# Nanobody variants against the N-acetyltransferase GCN5

A lysine just past the end of a β-strand is the landmark of this site on the N-acetyltransferase GCN5 from Enterobacteriaceae. The binder, a 121-residue nanobody, gathers its CDR2 loop around it. Nothing here is measured in the lab: the structures are computed, and each outcome is judged from the predicted interface.

Target: MAKRASDPTQFAVCLKETDTLIGHLFADNSNEPDNNTWSVGWHFNQRFEHQGYASESVAALFDYLFKVKGARRLYAWVEDYNYSSQKLCERLLMRREGCFKEFVSFENEEGKARYDDTYIYALLHKEWTK

Starting binder: DVQLVESGGGLVQPGGSLRLSCAASGFTFRDYDTGWFRQAPGKEREFIGAIIAKSNLRYYEVSEKGRFTISRDNSKNTLYLQMNSLRPEDTAVYYCAAILFGIFSTDYDYWGQGTLVTVSS

Predicted complex (target, then binder):
């Protein structure tokens, strides 16, 4: 059965005073083995980093998914070079459940392949404090 | 007694604009997170956007960002929704709501009775 395109679980995060867009939150369960497992992600403009916005808004997303959407398990793919997202996952008490060695590939400046590891962080509903 | 009273609904042509107001009384408005929801006939209530009382943040469902703008005036205890470029699928009852925490929740502490917006050609 084809995925329904009408389930957009993407939120814009804006500054209250100026309505300036500072980032997005993503959630998707359409490609998961069960309806209660969600892949989550985020992107924040680096001009607004280090002010607690990412932590606050991602926690709000988790709360929504667990309490309103009935999620059982959330997980995120985080590249090994993305230290800020790794730290964010740790602040949200997510477990690093895996490391996919050389999971992604890139071409360096010399035209040679570069391979990077990808971590999986996860959190269960029963681990989420109210 | 706590009240949230929406106003400004009505009939509007596609492409038009409408501004909804939500007057709050009976609680300390500036301390509550406040947001707008809508419910079309036969559909579930859906989130539009919210303003967080003790944060510099506000949130929108992405499909609404760019057309709808949420604002509030604490001195008047009023939440606003500016709706532009309206489409027939925006036809719904629009509700304002207030909660101390859980900003995306559909189980808010207080709800208004709603105001009907009809977008029809």
């Amino acid at each position: 059965m084809a995925k329904r395109a009408s389930d957009p679980t993407q939120f814009a995060v804006c500054l209250k005073e100026t309505d300036t867009l500072i980032g997005h939150l993503f959630a998707d369960n359409s490609n998961e083995p069960d309806n209660n497992t969600w892949s989550v992600g985020w992107h924040f403009n680096q001009r607004f980093e280090h002010q607690g916005y990412a932590s606050e808004s991602v926690a709000a997303l988790f709360d929504y998914l667990f309490k309103v959407k009935g999620a059982r398990r959330l997980y995120a793919w985080v590249e090994d070079y993305n230290y800020s997202s790794q730290k964010l996952c740790e602040r949200l008490l997510m477990r690093r459940e895996g490391c996919f060695k050389e999971f992604v590939s890139f071409e360096n400046e010399e035209g040679k392949a570069r391979y990077d590891d990808t971590y999986i962080y996860a959190l269960l509903h029963k681990e989420w404090t109210k | 007694d706590v009240q949230l009273v929406e106003s400004g609904g009505g009939l509007v042509q596609p492409g038009g604009s409408l501004r909804l107001s939500c007057a709050a009384s009976g609680f300390t408005f500036r301390d509550y997170d406040t947001g707008w929801f809508r419910q079309a006939p036969g559909k579930e209530r859906e989130f539009i956007g919210a303003i967080i009382a003790k944060s510099n943040l506000r949130y929108y469902e992405v499909s609404e960002k760019g057309r709808f703008t949420i604002s509030r005036d604490n001195s008047k205890n009023t939440l606003y929704l500016q709706m532009n470029s309206l489409r027939p699928e925006d036809t719904a009852v629009y509700y304002c709501a207030a909660i101390l925490f859980g900003i995306f929740s559909t189980d808010y502490d207080y709800w208004g009775q709603g105001t009907l917006v009809t977008v029809s050609s």

Numbering is sequential along each chain, with no antibody scheme, and all mutations are in the binder. At the start, binder residues 56 to 62 pair backbone to backbone with the target from that lysine, Lys16, back to Gln10. Binder Leu57 and Tyr59 face a neighbouring target helix, while Arg58 and Tyr60 reach target Cys14 and Asp19. From CDR3, Phe104 settles among target Phe11, Ala60, Leu61 and Tyr64.

1. There is reason to expect that S55R, in CDR2, makes binding to the target much weaker. Binder Ser55 hydrogen-bonds to target Glu56 and, through its backbone, to target Lys16. Arginine might seem a natural partner for a glutamate, but it is probably too long for the space serine occupies. The candidate cannot be placed reliably on the target, so its contacts are unknown, and the start remains the best design so far.

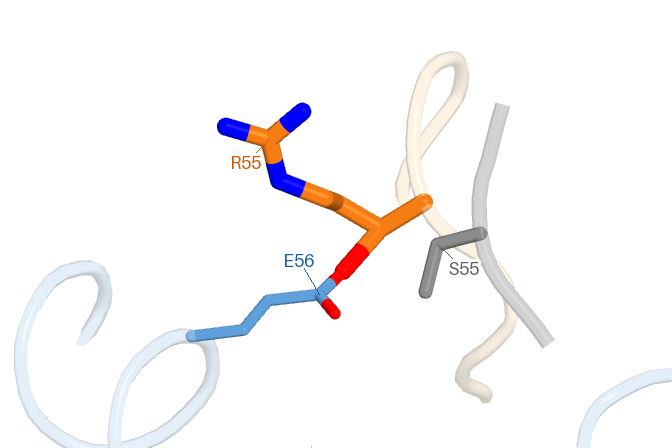
S55R beside target Glu56, with the old side chain in gray, the new one in orange and the target in blue. Dashes in these pictures mark polar contacts in a single prediction; some don't hold up in repeat predictions, and the text doesn't count them.

2. With N56P in place, the binder is predicted to underperform the best design so far. Asn56, in CDR2, pairs its backbone with target Lys16 and both leans on and hydrogen-bonds to target Tyr53. Proline removes the amide and restricts the backbone, and without a dependable model of the complex either could be the cost. The mutation is not kept.

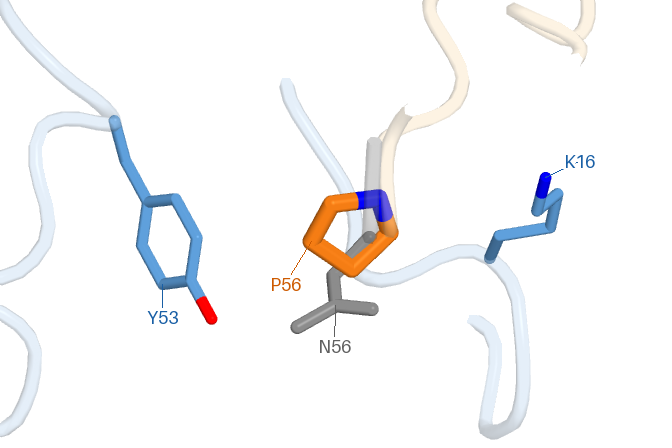
N56P with target Lys16 and Tyr53.

3. Binding under N56V is predicted to be impaired. Valine keeps an ordinary backbone NH, but its branched, nonpolar side chain cannot hydrogen-bond to target Tyr53. The docking is again uncertain, though the two substitutions together suggest that asparagine's polarity or backbone preferences help in the starting design, which stays in place.

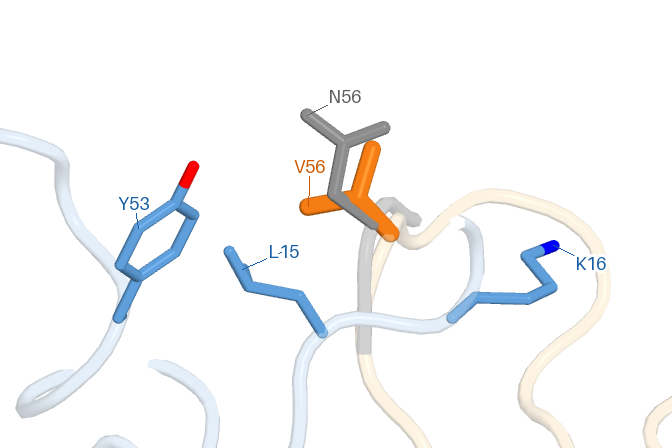
N56V with target Leu15, Lys16 and Tyr53.

4. For Y59V, the predicted outcome is a large loss of affinity. Tyr59, at the end of CDR2, lies against Val13 on the target's strand and Ser57 on its helix. Valine is probably too short to bridge the two, although no trustworthy complex emerges to show it. The binder keeps its tyrosine.

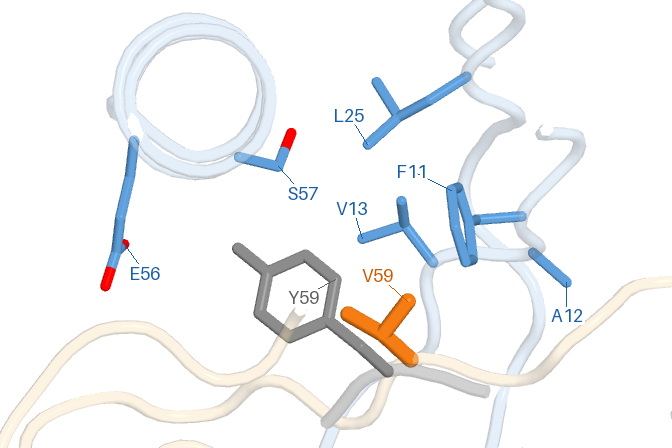
Y59V among target residues including Val13, Leu25 and Ser57.

5. For the I51V/S55A/F104Y candidate, predicted affinity falls far below that of the best design so far. The mutations shorten binder Ile51, which rests on target Lys16, remove the hydroxyl that meets target Glu56, and add a hydroxyl to the ring lodged among target Phe11, Ala60, Leu61 and Tyr64. Each could plausibly hurt, but this candidate has no well-defined binding mode and cannot separate them. None is carried forward.

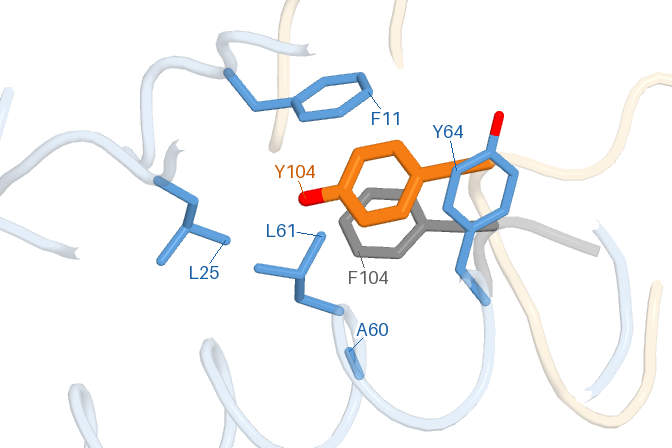
F104Y with target Phe11, Leu25, Ala60, Leu61 and Tyr64.

6. We can expect Y59H to make binding weaker, so it is set aside. The loss is smaller than with valine, which would fit a flat ring recovering part of tyrosine's contact with target Val13 and Ser57. That reading rests on chemistry alone, since the candidate's position on the target is unresolved.

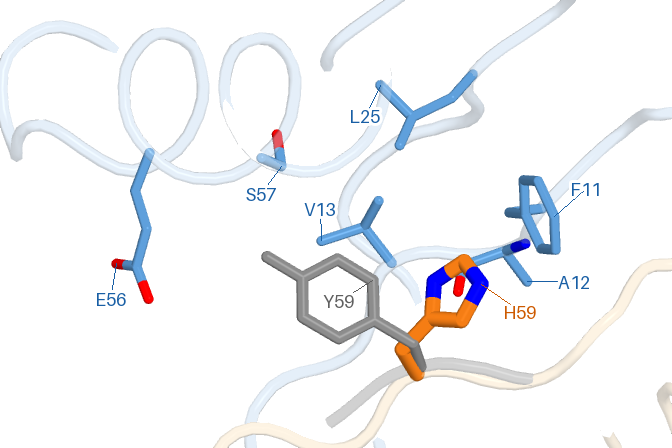
Y59H laid onto the earlier design's pose, near target Val13, Leu25 and Ser57.

7. With S55A alone, the binder is predicted to fall far short of the best design so far. Alanine adds no bulk, so the likeliest cause is the missing hydroxyl and its hydrogen bond to target Glu56, though there is no reliable structure to check. This mutation could account for the result of candidate 5 by itself, which leaves I51V and F104Y unjudged. Binder Ser55 stays.

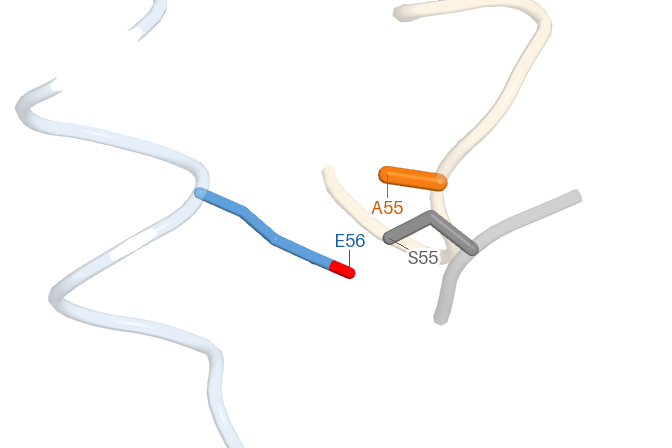
S55A beside target Glu56.

8. Under L57D/Y59V/S105Y, modelled binding is severely impaired. Binder Leu57 nestles against target Val13, Tyr53 and Glu56, where aspartate would trade nonpolar contact for a charge beside another acid. Ser105, in CDR3, only grazes target Val68. The new contacts cannot be read with confidence, and since Y59V is very costly alone, the other two mutations cannot be assigned a share. All are dropped.

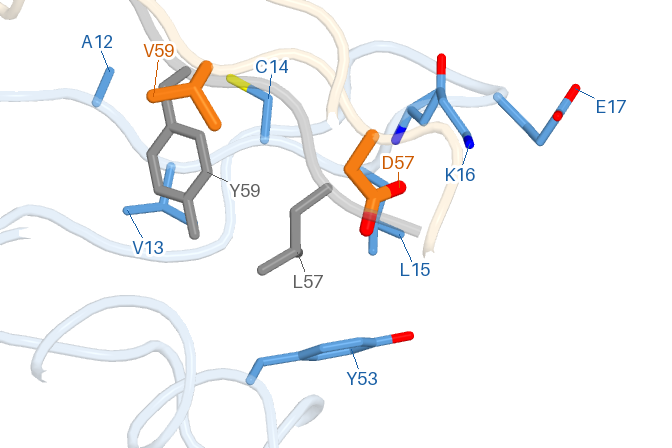
L57D/Y59V laid onto the earlier design's pose, near target Val13, Lys16 and Tyr53.

9. For R58K, in CDR2, the predicted outcome is a large gain of affinity. Lysine keeps arginine's backbone pairing with target Cys14 and its salt bridge to target Asp19. It gives up a hydrogen bond to the backbone of target Lys16, but its packing extends from target Cys14 and Lys16 to Leu15 and Asp19, and binder Tyr59 now reaches target Leu25. The slimmer cation seems to fit more closely along the strand. This becomes the best design so far.

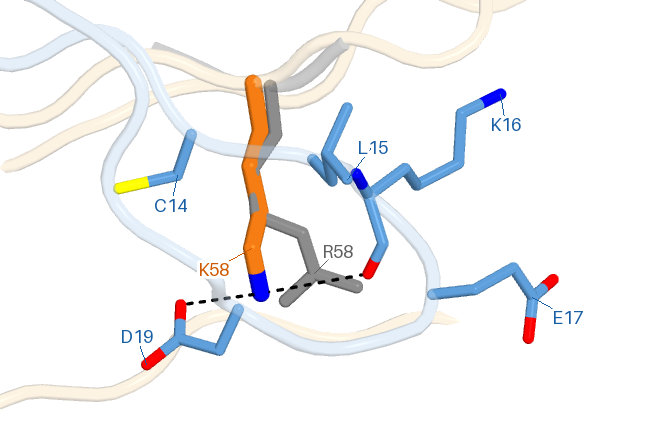
R58K with target Cys14, Leu15, Lys16, Glu17 and Asp19.

10. For the G102I candidate, predicted affinity stays about level with the R58K design. Gly102, in CDR3, has no lasting contact, whereas isoleucine lies against target Lys67 and Val68. Meanwhile binder Tyr59 loses touch with target Leu25, and binder Val62 with target Phe11, so gains and losses may cancel. The mutation is not adopted.

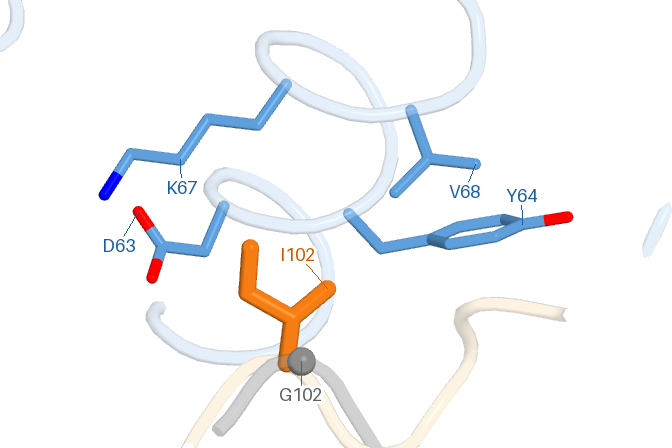
G102I with target Asp63, Tyr64, Lys67 and Val68.

11. There is reason to expect that L57N makes binding much weaker. Asparagine is close to leucine in size, so polarity is the likely problem: an amide is a poor substitute for hydrocarbon against target Val13 and the ring of target Tyr53. The prediction settles on no clear arrangement, and the binder keeps Leu57.

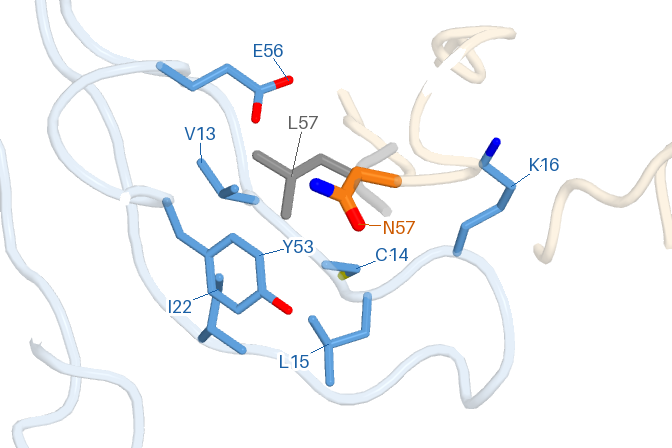
L57N laid onto the earlier design's pose, near target Val13, Ile22, Tyr53 and Glu56.

12. With N56D/L57H/S105T in place, the binder is predicted to underperform the best design so far by a wide margin. Binder Asp56 retains the backbone bond to target Lys16 but loses its hold on target Tyr53. Binder His57 leaves target Val13, touching target Ile22 and hydrogen-bonding to target Ser57 instead, while binder Thr105 rests on target Val68. The new contacts apparently do not repay the lost ones, though no single mutation can be blamed, and none is kept.

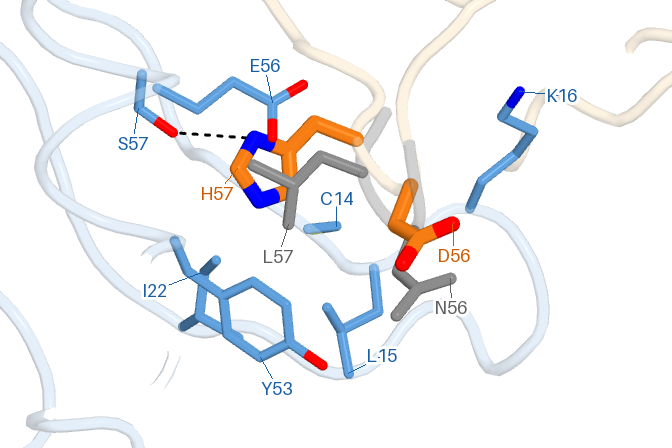
N56D/L57H with target residues including Lys16, Ile22, Tyr53 and Ser57.

13. Binding under S55H is predicted to be greatly impaired. The backbone bond to target Lys16 survives, but histidine merely presses against target Glu56 where serine made a hydrogen bond. A new bond from binder Tyr59 to target Ser57 does not rescue it. Taken with arginine and alanine, this suggests that the position needs both small size and a hydroxyl, and serine is retained.

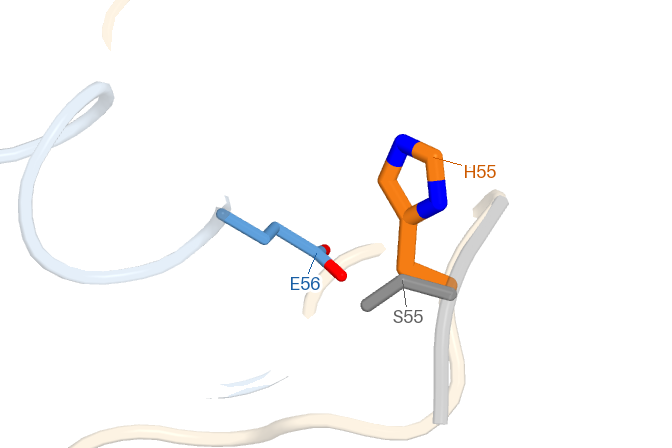
S55H beside target Glu56.

14. For I52D/S55E/L57K, the predicted outcome is a loss of affinity. Binder Asp52 keeps the backbone bond to target Lys16. Binder Glu55 brings a like charge close to target Glu56, while binder Lys57 forms a salt bridge with that same glutamate and still covers target Val13. Elsewhere, binder Tyr59 gains a hydrogen bond to target Ser57, but binder Asn56 and Val62 lose their packing against target Tyr53 and Phe11, respectively. The loss is milder than for the single mutations of Ser55, so something may compensate, but the set is not carried forward.

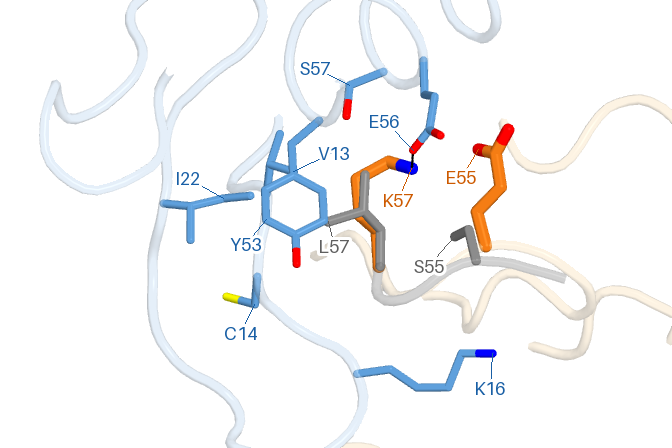
S55E/L57K with target residues including Val13, Tyr53, Glu56 and Ser57.

15. For the I52S candidate, predicted affinity rises above that of the best design so far. This CDR2 residue makes the same backbone bond to target Lys16 before and after, and the only other change is that binder Tyr59 slips off target Leu25, so the contacts do not explain the gain. A small polar side chain may simply suit the loop's shape. The best design so far is now I52S/R58K.

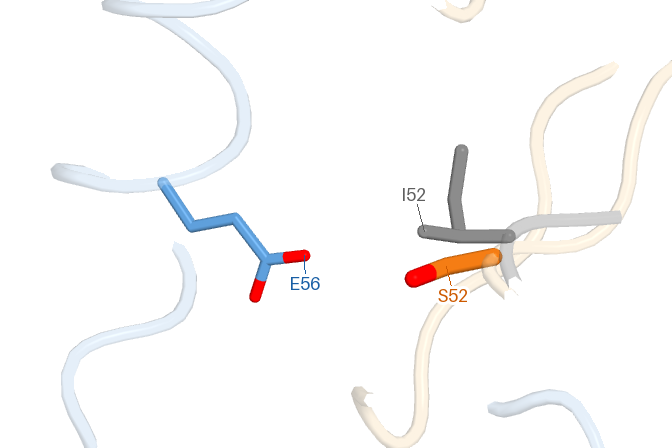
I52S with target Glu56.

16. With N56P added to I52S/R58K, the binder is predicted to roughly match the best design so far. Proline still lies against target Tyr53 and keeps the backbone bond to target Lys16, presumably through its carbonyl, since it has no NH. The hydrogen bond to target Tyr53 goes, as does the one from binder Ala53 to target Lys16. The same mutation hurts in candidate 2, so the altered loop may depend less on asparagine. The best design so far is unchanged.

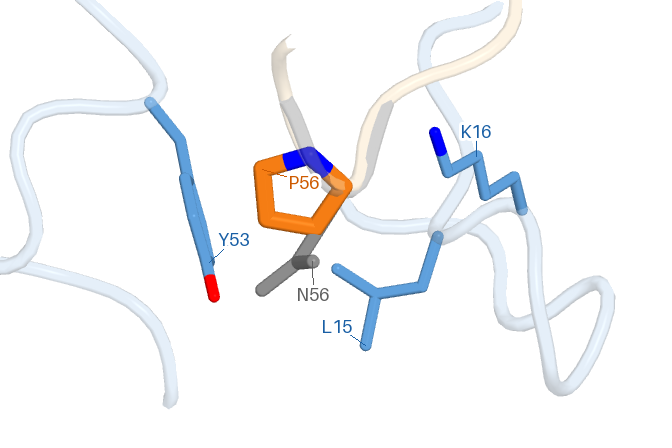
N56P with target Leu15, Lys16 and Tyr53.

17. Binding under N56P/F101D/G102I is predicted to be improved. Binder Pro56 behaves as in candidate 16, and binder Ala53 again loses its bond to target Lys16. In CDR3, Ile102 covers target Tyr64, Lys67 and Val68, while position 101 makes no persistent contact as either residue. Framework Phe47 also picks up target Pro8. N56P and G102I are each about neutral in candidates 16 and 10, and F101D is never tried alone, so the gain could come from the aspartate or from the combination. All three are carried forward.

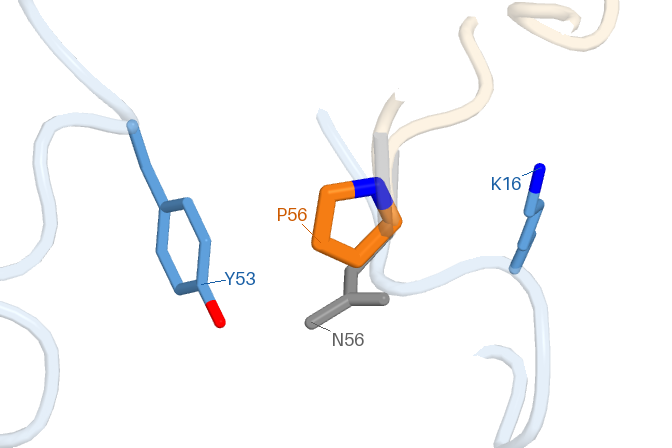
N56P with target Lys16 and Tyr53.

The best design overall is I52S/N56P/R58K/F101D/G102I. Its modelled interface is confident, and its predicted binding ranks far above that of the start.

Final binder: DVQLVESGGGLVQPGGSLRLSCAASGFTFRDYDTGWFRQAPGKEREFIGAISAKSPLKYYEVSEKGRFTISRDNSKNTLYLQMNSLRPEDTAVYYCAAILDIIFSTDYDYWGQGTLVTVSS

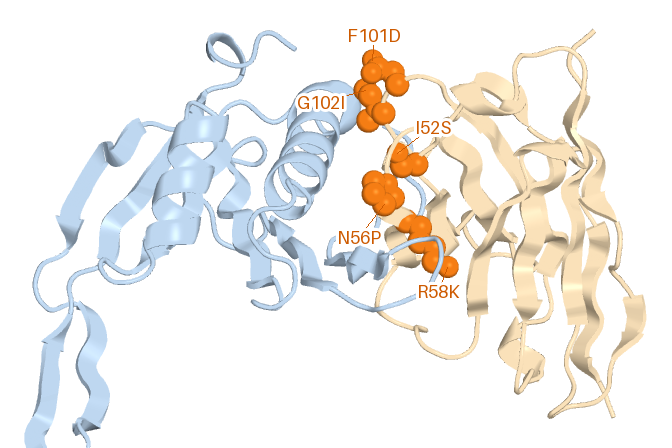
The whole final complex, with the target in pale blue, the binder in pale orange and the side chains that differ from the start as orange spheres.

The predictions favor a binder that pairs its backbone with the target from Gln10 to Lys16 and places closely fitting side chains along that stretch. In CDR2, this means serine at 55 to hydrogen-bond with target Glu56, leucine at 57 against target Val13 and Tyr53, and tyrosine at 59 to span strand and helix. Lysine is strongly preferred to arginine at binder position 58, opposite target Asp19, and serine is preferred to isoleucine at 52. Binder position 56 accepts proline in the I52S/R58K background, but not in the starting one.

In CDR3, the favored design sets hydrophobic side chains against the target helix, with Phe104 in the pocket formed by target Phe11, Leu25, Ala60, Leu61 and Tyr64, and Ile102 beside it, though neither has a benefit shown in isolation. The predictions argue against removing the hydroxyl or adding bulk at binder position 55, putting a polar residue at 57, or shrinking the ring at 59.